# Side-chain replacements in a minibinder directed at YbgF

The target was the Tol-pal system protein YbgF from Hyphomicrobiales, represented by this sequence: MATLPPGGGPKDQYDLGYGYVLRKDYPLAEQTFRDFLRRYPGDRLALDAQYWLGESLFLQKNFREAADAFLVLTQKAGTNPKGADAFLRLGQSLAALNQKDMACASFAQVGARYPRASVNVKQAVEREQKRVHCL

The starting design was a 65-residue minibinder: SEAEKQKKIRELKLAIKVFKELEKLFKAALAAGDGEDAEHYKKGMRRAKKFIKEKQEELAEVKAS

A model of the two together, with the target as the first chain:
Amino acid sequence: MATLPPGGGPKDQYDLGYGYVLRKDYPLAEQTFRDFLRRYPGDRLALDAQYWLGESLFLQKNFREAADAFLVLTQKAGTNPKGADAFLRLGQSLAALNQKDMACASFAQVGARYPRASVNVKQAVEREQKRVHCL
Amino acid sequence: SEAEKQKKIRELKLAIKVFKELEKLFKAALAAGDGEDAEHYKKGMRRAKKFIKEKQEELAEVKAS
């Protein structure tokens, strides 16, 4: 079930989508988070929902749509740390689309815009930069 | 078939949309950068611009077919 009946709150819709992620039902997770973003675009969970939409698309190997979803997240995040995660996944999506130069540019944005990103994200960026031969 | 044509059009439009947004992002990054990452942004912009042109030409051909 990709959406709750009318009258359900944004947290209930978010928890439904995250449940599908945990079950690895990425098509239903995708549908559920698209519906969340349509119904609750201004909610405090909207950035998280945008991330899981991109992640669900990524895990389905739908890399063009994943790139679009993560790009939208980079545009909405501002200083929110999810912007670092978004640039990492955007770079990974672009690399999967055989767009190494653009992937490398996206990875560089993490260091440039999110110097206080978590150690885990910074380490993942370094691993990806080595994997795709950015440096 | 018409269904295959419309699917190709949708795919090309999405590719163009995404790469136009990437070109703008990398242009802004180049303008704000300190120089160390400038080559990454320049190469990314150049690749995005070339890709967009190629897909716009392909889209026009598909629409005309």

The site was largely helical. Binder helix 1 ran from the target's charged Arg64 and Asp68 across a hydrophobic surface formed by Leu71, Phe87, Leu90, Leu94 and Met102. The binder's loop and helix 2 met target Asp101, Ala105, Ala108, Gln109 and Cys134.

All structures and binding outcomes were computed predictions, not measurements. Each mutant was made from, and compared with, the best design so far, termed the template.

## Phe51 to Ala

Binder Phe51, in helix 2, only grazed target Arg64 and Gln99. The Ala mutant was predicted to engage the target far more strongly than the starting design did, and became the template. Ala51 lightly touched target Gln99 and Met102, while binder Arg47 and Ala48 settled against Met102. Binder His40 also reached target Ala108, although binder Leu22 left target Leu90. Removing the bulky ring probably let helix 2 sit closer.

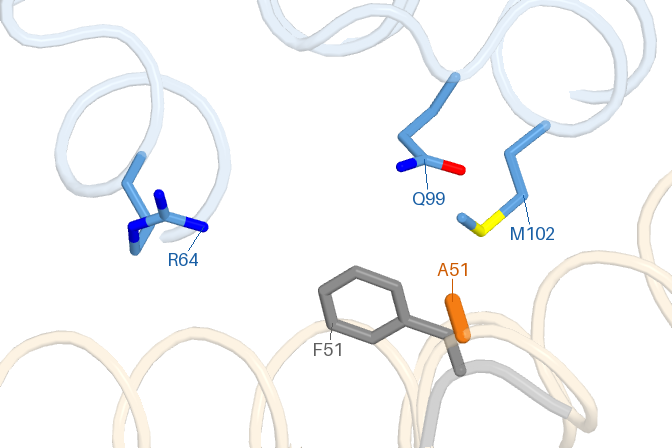
Phe51 to Ala, with the old side chain in gray, the new one in orange, and target Arg64, Gln99 and Met102 in blue. Each close-up shows one of several predicted models, with close polar atoms joined by dashes; the text goes by what most predictions agree on, which may be fewer bonds.

## Phe26 to Met

In binder helix 1, Phe26 rested on target Met102 and Ala105. Predicted binding was severely impaired in the Met mutant, which could not be placed reliably on the target. Methionine is hydrophobic, but its flexible chain may have been a poor substitute for a flat, rigid ring.

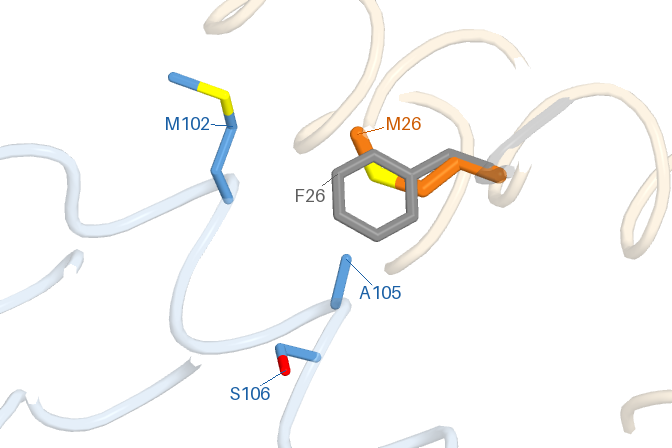
Phe26 to Met, overlaid on the template's pose beside target Met102, Ala105 and Ser106.

## Lys17 to Met, Leu25 to Gly and Phe26 to Leu

Along binder helix 1, Lys17 formed a salt bridge with target Asp68, Leu25 contacted target Phe87 and Gln109, and Phe26 met target Met102 and Ala105. Once all three replacements were in the sequence, computed affinity was much lower. No dependable binding arrangement emerged. The lost charge, reduced hydrophobic surface and helix-weakening glycine could each have contributed.

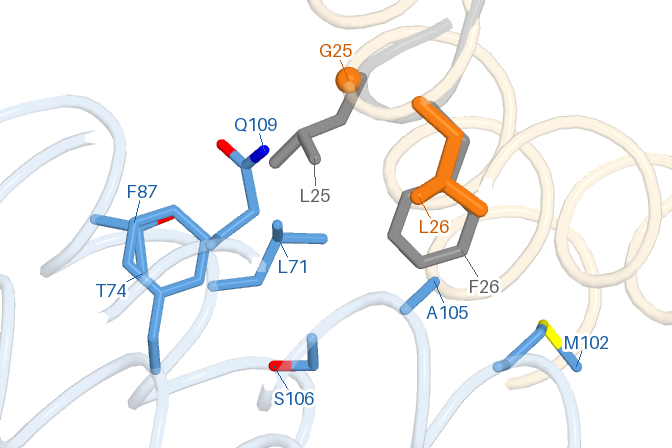
Leu25 to Gly and Phe26 to Leu, overlaid on the template's pose near target Phe87, Met102, Ala105 and Gln109.

## Lys55 to Ile

Lys55, in binder helix 2, held its positive charge near that of target Arg64. By prediction, the Ile replacement left the binder holding the target far less tightly. Ile55 made no persistent target contact. Relieving repulsion would ordinarily help, so the contacts did not explain this result.

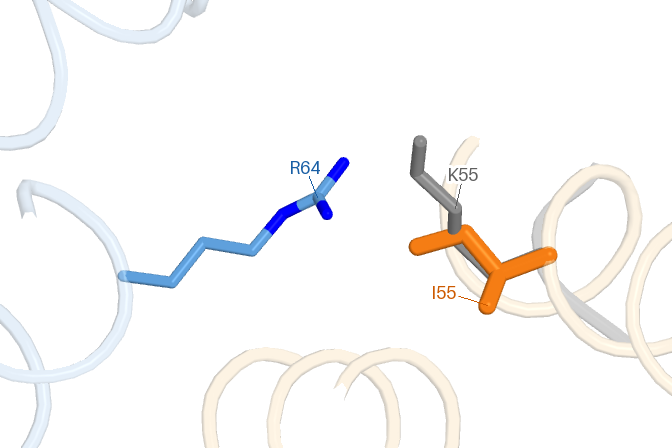
Lys55 to Ile, shown with target Arg64.

## Phe26 to Gln

This replacement put a polar amide where the binder's ring had covered target Met102 and Ala105. Upon the change, the complex was predicted to form much less readily. The mutant's position on the target was uncertain. Glutamine is costly to bury without hydrogen-bond partners, and presumably suited this nonpolar patch poorly.

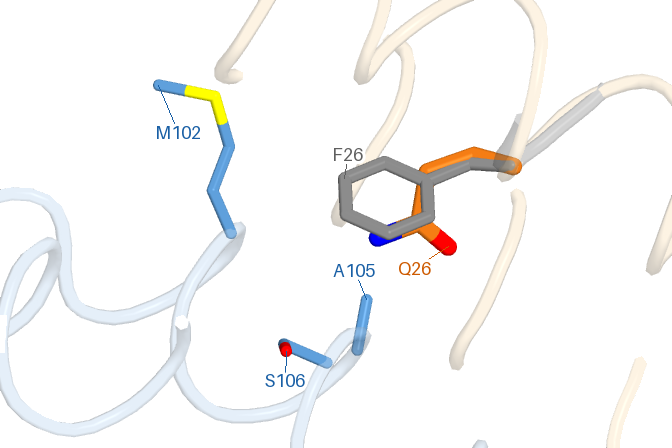
Phe26 to Gln, superimposed on the template's pose with target Met102, Ala105 and Ser106.

## Asp37 to Asn

Asp37, in the binder's loop, lay against target Ala108. The Asn mutant built from the template was predicted to be the stronger binder, and was carried forward. Asn37 kept the same contact. A neutral side chain of similar shape may have been easier than a carboxylate to shield from water beside the target's methyl group.

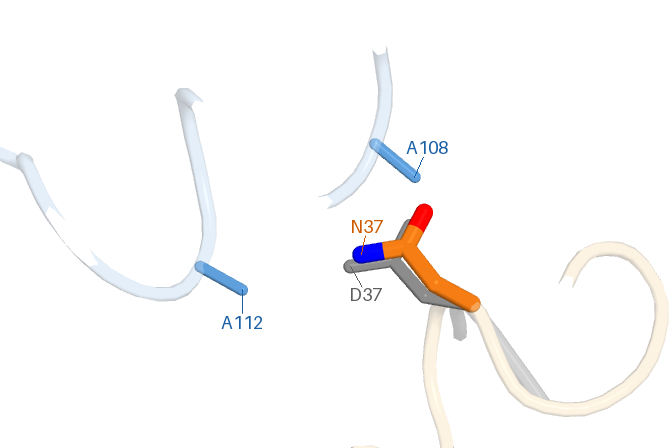
Asp37 to Asn, beside target Ala108 and Ala112.

## Phe19 to Ile

Phe19, in binder helix 1, contacted target Gln99 and Met102. The Ile mutant was modelled as engaging the target far less strongly than the template did. Ile19 retained Met102 but lost Gln99, while binder Leu22 regained target Leu90. The shorter, branched side chain apparently could not span the surface that the ring had covered.

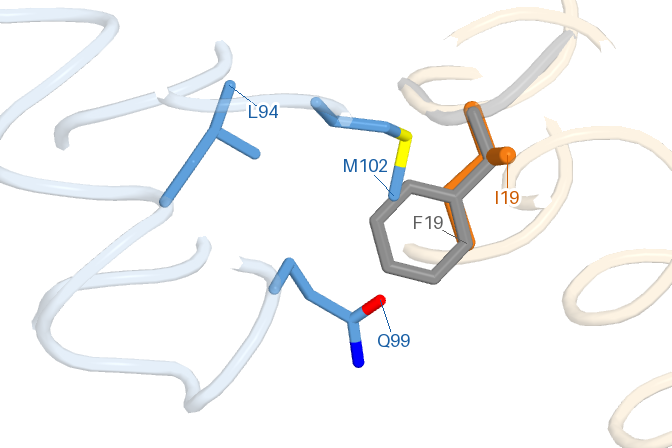
Phe19 to Ile, with target Leu94, Gln99 and Met102.

## Leu14 to Glu

Leu14, in binder helix 1, lay across target Arg64, Glu65 and Asp68. In terms of computed binding, the Glu mutant was greatly impaired, and no trustworthy placement was found. Leucine probably rested on the nonpolar parts of these charged side chains, whereas glutamate would have brought a negative charge close to two acids.

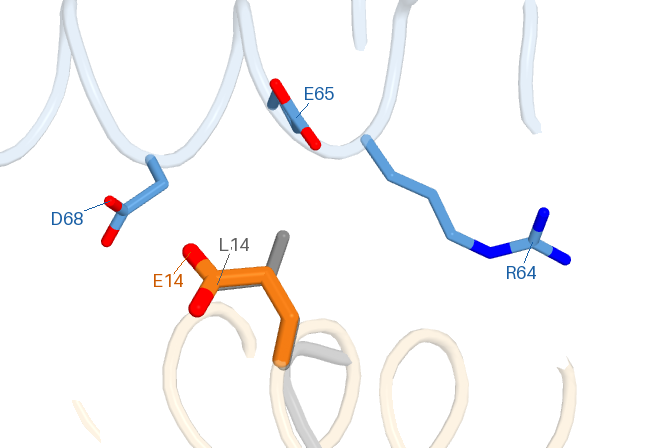
Leu14 to Glu, overlaid on the template's pose at target Arg64, Glu65 and Asp68.

## Asp34 to Leu

The binder's loop residue Asp34 only brushed target Ala112. Once Leu took its place, expected affinity was far lower. The binding geometry was unresolved, and so marginal a contact did not account for the loss. Aspartate often stabilizes turns, so it may have helped shape the loop.

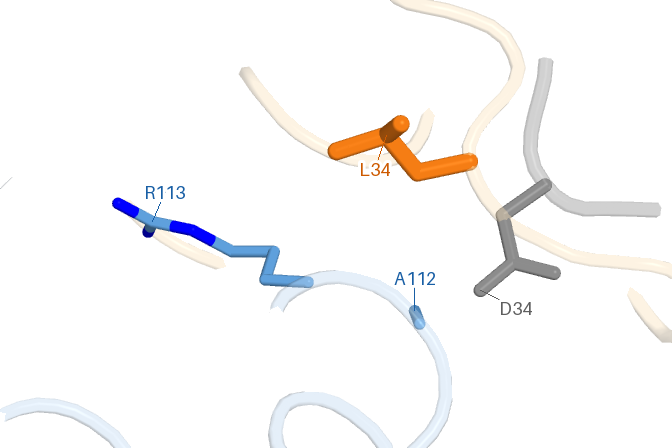
Asp34 to Leu, superimposed on the template's pose near target Ala112 and Arg113.

## Phe26 to Trp

This replacement enlarged the binder's aromatic group facing target Met102 and Ala105. The prediction was that it left the binder far more loosely bound. Trp26 still touched both residues, but binder Leu22 lost contact with target Met102. The larger ring may have disturbed the surrounding fit, suggesting that aromatic character alone was insufficient.

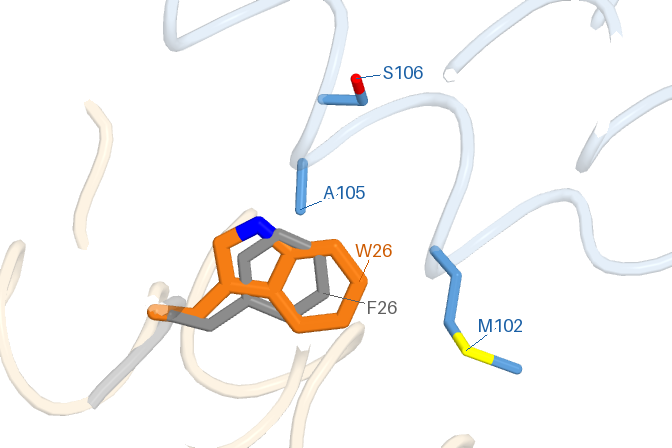
Phe26 to Trp, with target Met102, Ala105 and Ser106.

## Lys17 to Ile, Phe26 to Val and Ala48 to Met

Binder Lys17 paired with target Asp68, while Phe26 and Ala48 approached target Met102 from different binder helices, Phe26 also touching Ala105. Upon the three replacements, the modelled complex formed much less readily. The binder adopted a different pose, with Val26 on the target's Leu22, Met48 on target Tyr18, and Ile17 lacking a stable partner. The original interface had probably ceased to fit, though no single replacement could be blamed.

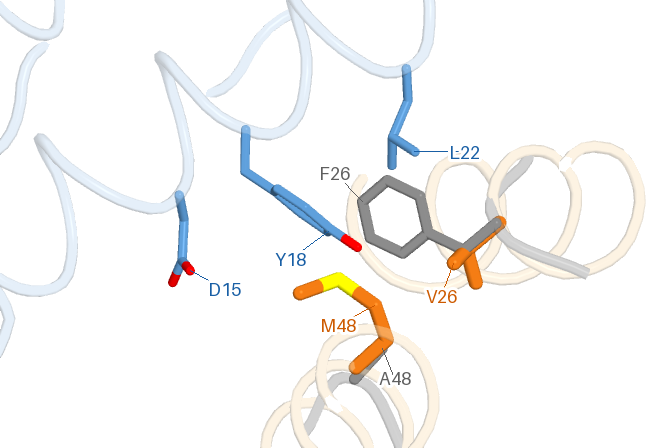
Phe26 to Val and Ala48 to Met, with the template overlaid on the new pose near target Asp15, Tyr18 and Leu22.

## Tyr41 to Trp

Tyr41, in binder helix 2, contacted target Ala105, Ala108 and Gln109, and hydrogen-bonded to the last. Built from the template, the Trp mutant was by far the weaker predicted binder. Trp41 kept these neighbours and added target Ala112, but lacked the hydrogen bond. Either the missing hydroxyl or the added bulk may have outweighed the broader contact.

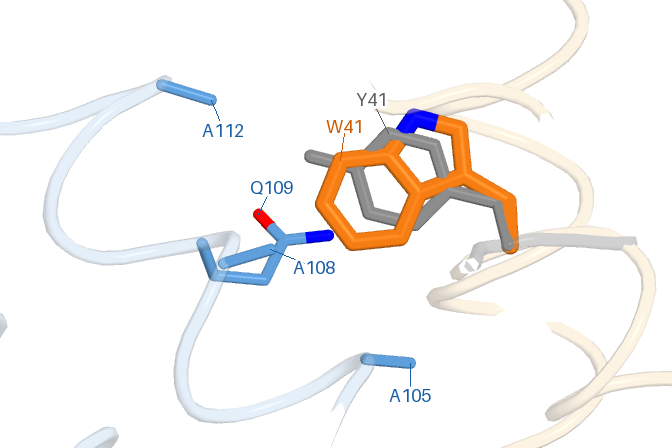
Tyr41 to Trp, against target Ala105, Ala108, Gln109 and Ala112.

## Glu21 to Leu

Glu21, in binder helix 1, leaned on target Leu71 and hydrogen-bonded to target Gln75. The Leu mutant was predicted to engage the target much less strongly than the template did. It could not be positioned with confidence. Leucine cannot make that bond, and its branched, nonpolar bulk may also have fitted badly beside Gln75.

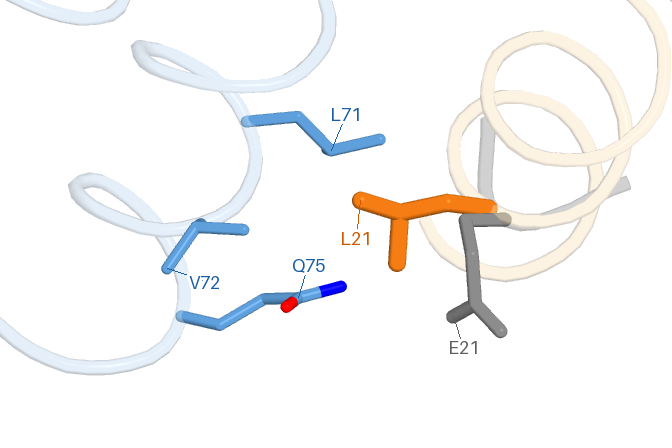
Glu21 to Leu, overlaid on the template's pose with target Leu71, Val72 and Gln75.

## Lys8 to Arg, Ala15 to Glu and His40 to Thr

In binder helix 1, Lys8 had no consistent partner and Ala15 grazed target Arg64; in helix 2, His40 met target Ala108 and Cys134. Predicted binding was improved in this mutant, which became the template.

Binder Glu15 and the unchanged Glu11 both formed salt bridges with target Arg64, although Arg8 brought a like charge nearby. Thr40 lay against target Cys104 and Ala105, and binder Leu22 lost target Leu71. The charge pairing was a plausible source of the gain, but the replacements were not tested separately.

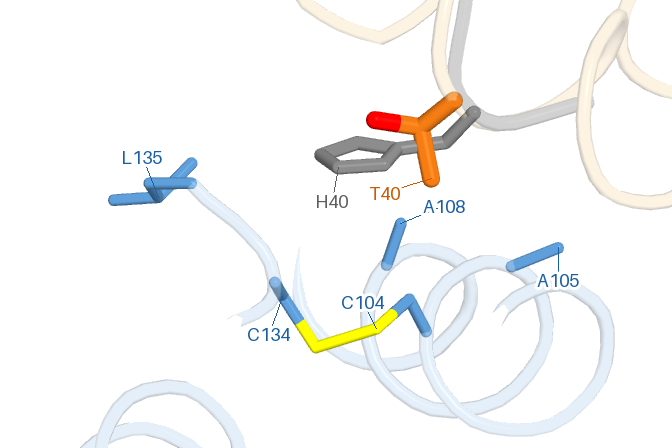
His40 to Thr, with target Cys104, Ala105, Ala108 and Cys134.

## Glu21 to Gly, Leu22 to Ala and Arg47 to Phe

Binder Glu21 contacted target Leu71 and Gln75, and binder Leu22 rested on target Leu94 and Met102. Arg47, in binder helix 2, hydrogen-bonded to target Gln99 and lay along Asp101 and Met102. With all three replacements in the sequence, computed affinity was about unchanged, and the template was retained.

Gly21 and Ala22 made only glancing contacts, and Phe47 kept just Asp101. Binder Val18, Phe19 and Leu25 gained target Ala67, Leu94 and Leu71, respectively, while target Gln109 lost its contact with Leu25 and its hydrogen bond with binder Tyr41. This repacking may have offset the losses, implying that the hydrogen bonds of Glu21 and Tyr41 were not always required.

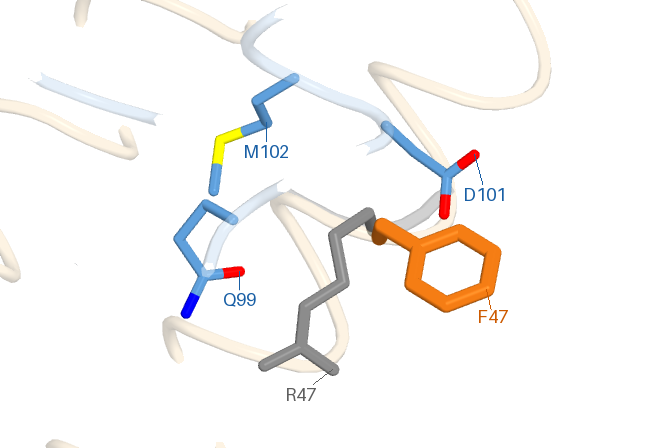
Arg47 to Phe, beside target Gln99, Asp101 and Met102.

## Leu22 to Gly

This replacement removed the side chain that joined binder helix 1 to target Leu94 and Met102. It was predicted to leave the binder holding the target about as tightly, and was not carried forward. Gly22 skimmed target Leu71, while binder Val18, Phe19 and Ala29 gained target Ala67, Leu94 and Gln109, respectively. Gln109 again lost its packing with binder Leu25 and its hydrogen bond with Tyr41. Neighbouring residues seemed able to compensate for the missing leucine.

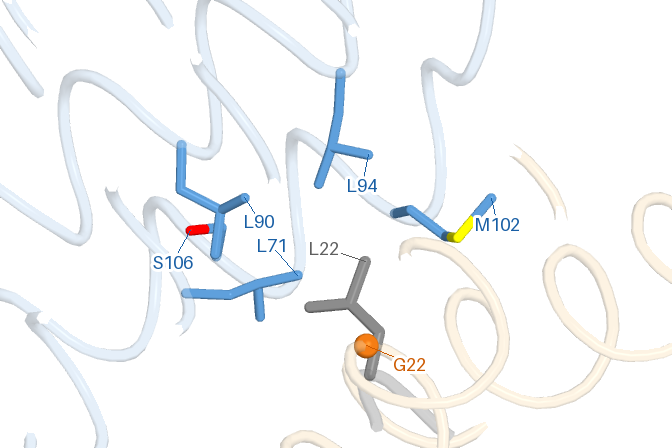
Leu22 to Gly, with target Leu71, Leu90, Leu94 and Met102.

## Glu11 to Gln, Glu15 to Gln and Phe26 to Ser

Both binder glutamates formed salt bridges with target Arg64, while Phe26 covered target Met102 and Ala105. Upon their replacement, the complex was expected to form less readily.

Gln15 packed against and hydrogen-bonded to Arg64, Gln11 scarcely reached it, and Ser26 only brushed target Ala105 and Gln109. Among other shifts, binder Arg10 paired with target Glu65, while binder Leu14 and Thr40 lost Arg64 and Ala105, respectively. Losing the charges and losing the ring were both plausible causes, and could not be separated.

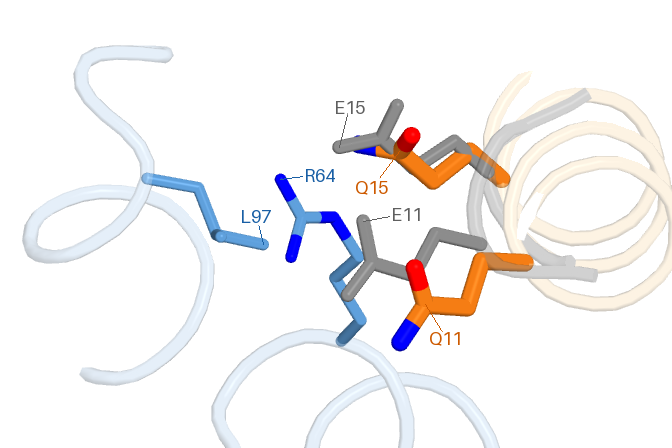
Glu11 to Gln and Glu15 to Gln, near target Arg64 and Leu97.

## Phe26 to Glu, Thr40 to Val and Ala48 to Phe

Binder Phe26 touched target Met102 and Ala105, Thr40 touched target Cys104 and Ala105, and Ala48 touched target Met102. The mutant built with these replacements was a far weaker predicted binder than the template. No convincing pose was obtained. A charge on the nonpolar patch and crowding at position 48 were possible causes, and the effect of Val40 remained unknown.

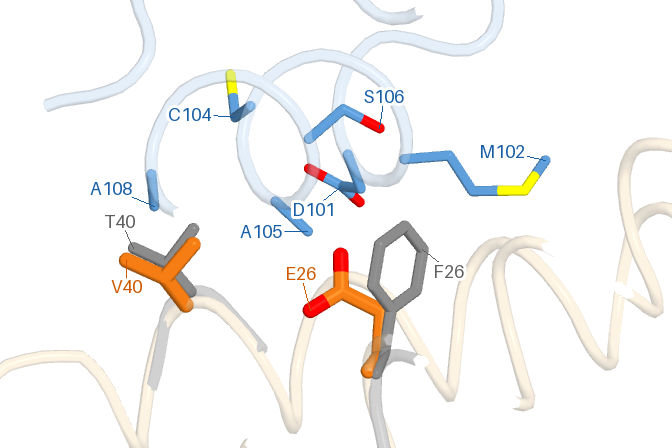
Phe26 to Glu and Thr40 to Val, overlaid on the template's pose near target Met102, Cys104, Ala105 and Ala108.

## Glu15 to Asp

Glu15, in binder helix 1, lay against target Arg64 and formed a salt bridge with it. The Asp mutant was predicted to engage the target about as strongly as the template did, and the template was kept. Asp15 preserved both interactions, while binder Lys55 came near the like charge of Arg64. Either length of acidic side chain appeared adequate.

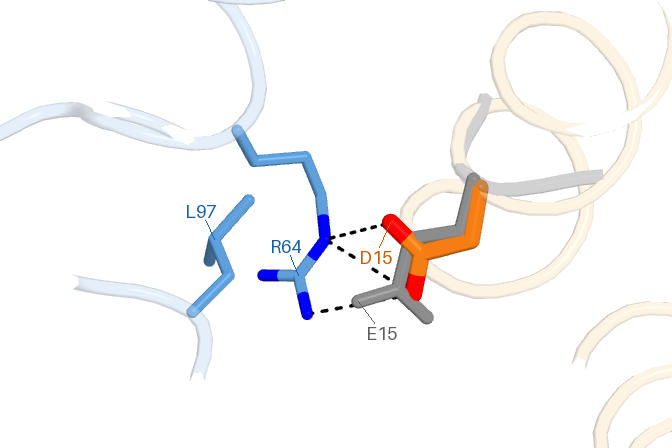
Glu15 to Asp, with target Arg64 and Leu97.

## The resulting design and the preferences of the site

The best design combined Lys8 to Arg, Ala15 to Glu, Asp37 to Asn, His40 to Thr and Phe51 to Ala. Its interface was modelled with confidence, and its predicted binding was far stronger than that of the starting design.

Its sequence was: SEAEKQKRIRELKLEIKVFKELEKLFKAALAAGDGENAETYKKGMRRAKKAIKEKQEELAEVKAS

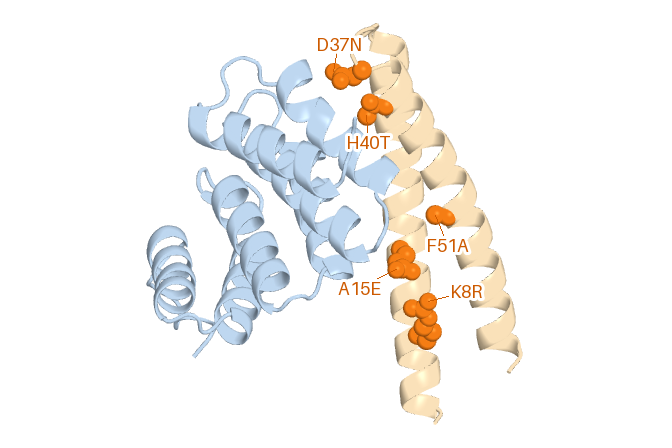
The whole final complex, with the target in pale blue, the binder in pale orange and the side chains that differ from the start as orange spheres.

The predictions favored a binder that enclosed target Met102 and Ala105 with closely fitted aromatic side chains: Phe19, Phe26 and Tyr41. Every mutant lacking Phe26 fared worse, and tryptophan was too poor a match at both 26 and 41. Around this core, they favored a small residue at binder position 51 and neutral Asn at 37. Thr40 and Ala48 also belonged to the preferred interface, although neither was tested alone.

At the charged end of the site, the favored arrangement placed binder Leu14 across target Arg64, Glu65 and Asp68, binder Lys17 opposite Asp68, and acids at binder positions 11 and 15 beside Arg64, with Glu or Asp serving at 15. Binder Leu22 could be reduced to glycine at little predicted cost. The predictions argued against an acid at 14, Ile at 19, and branched hydrophobic residues in place of binder Glu21, Asp34 or Lys55, even though the last two made little direct contact with the target.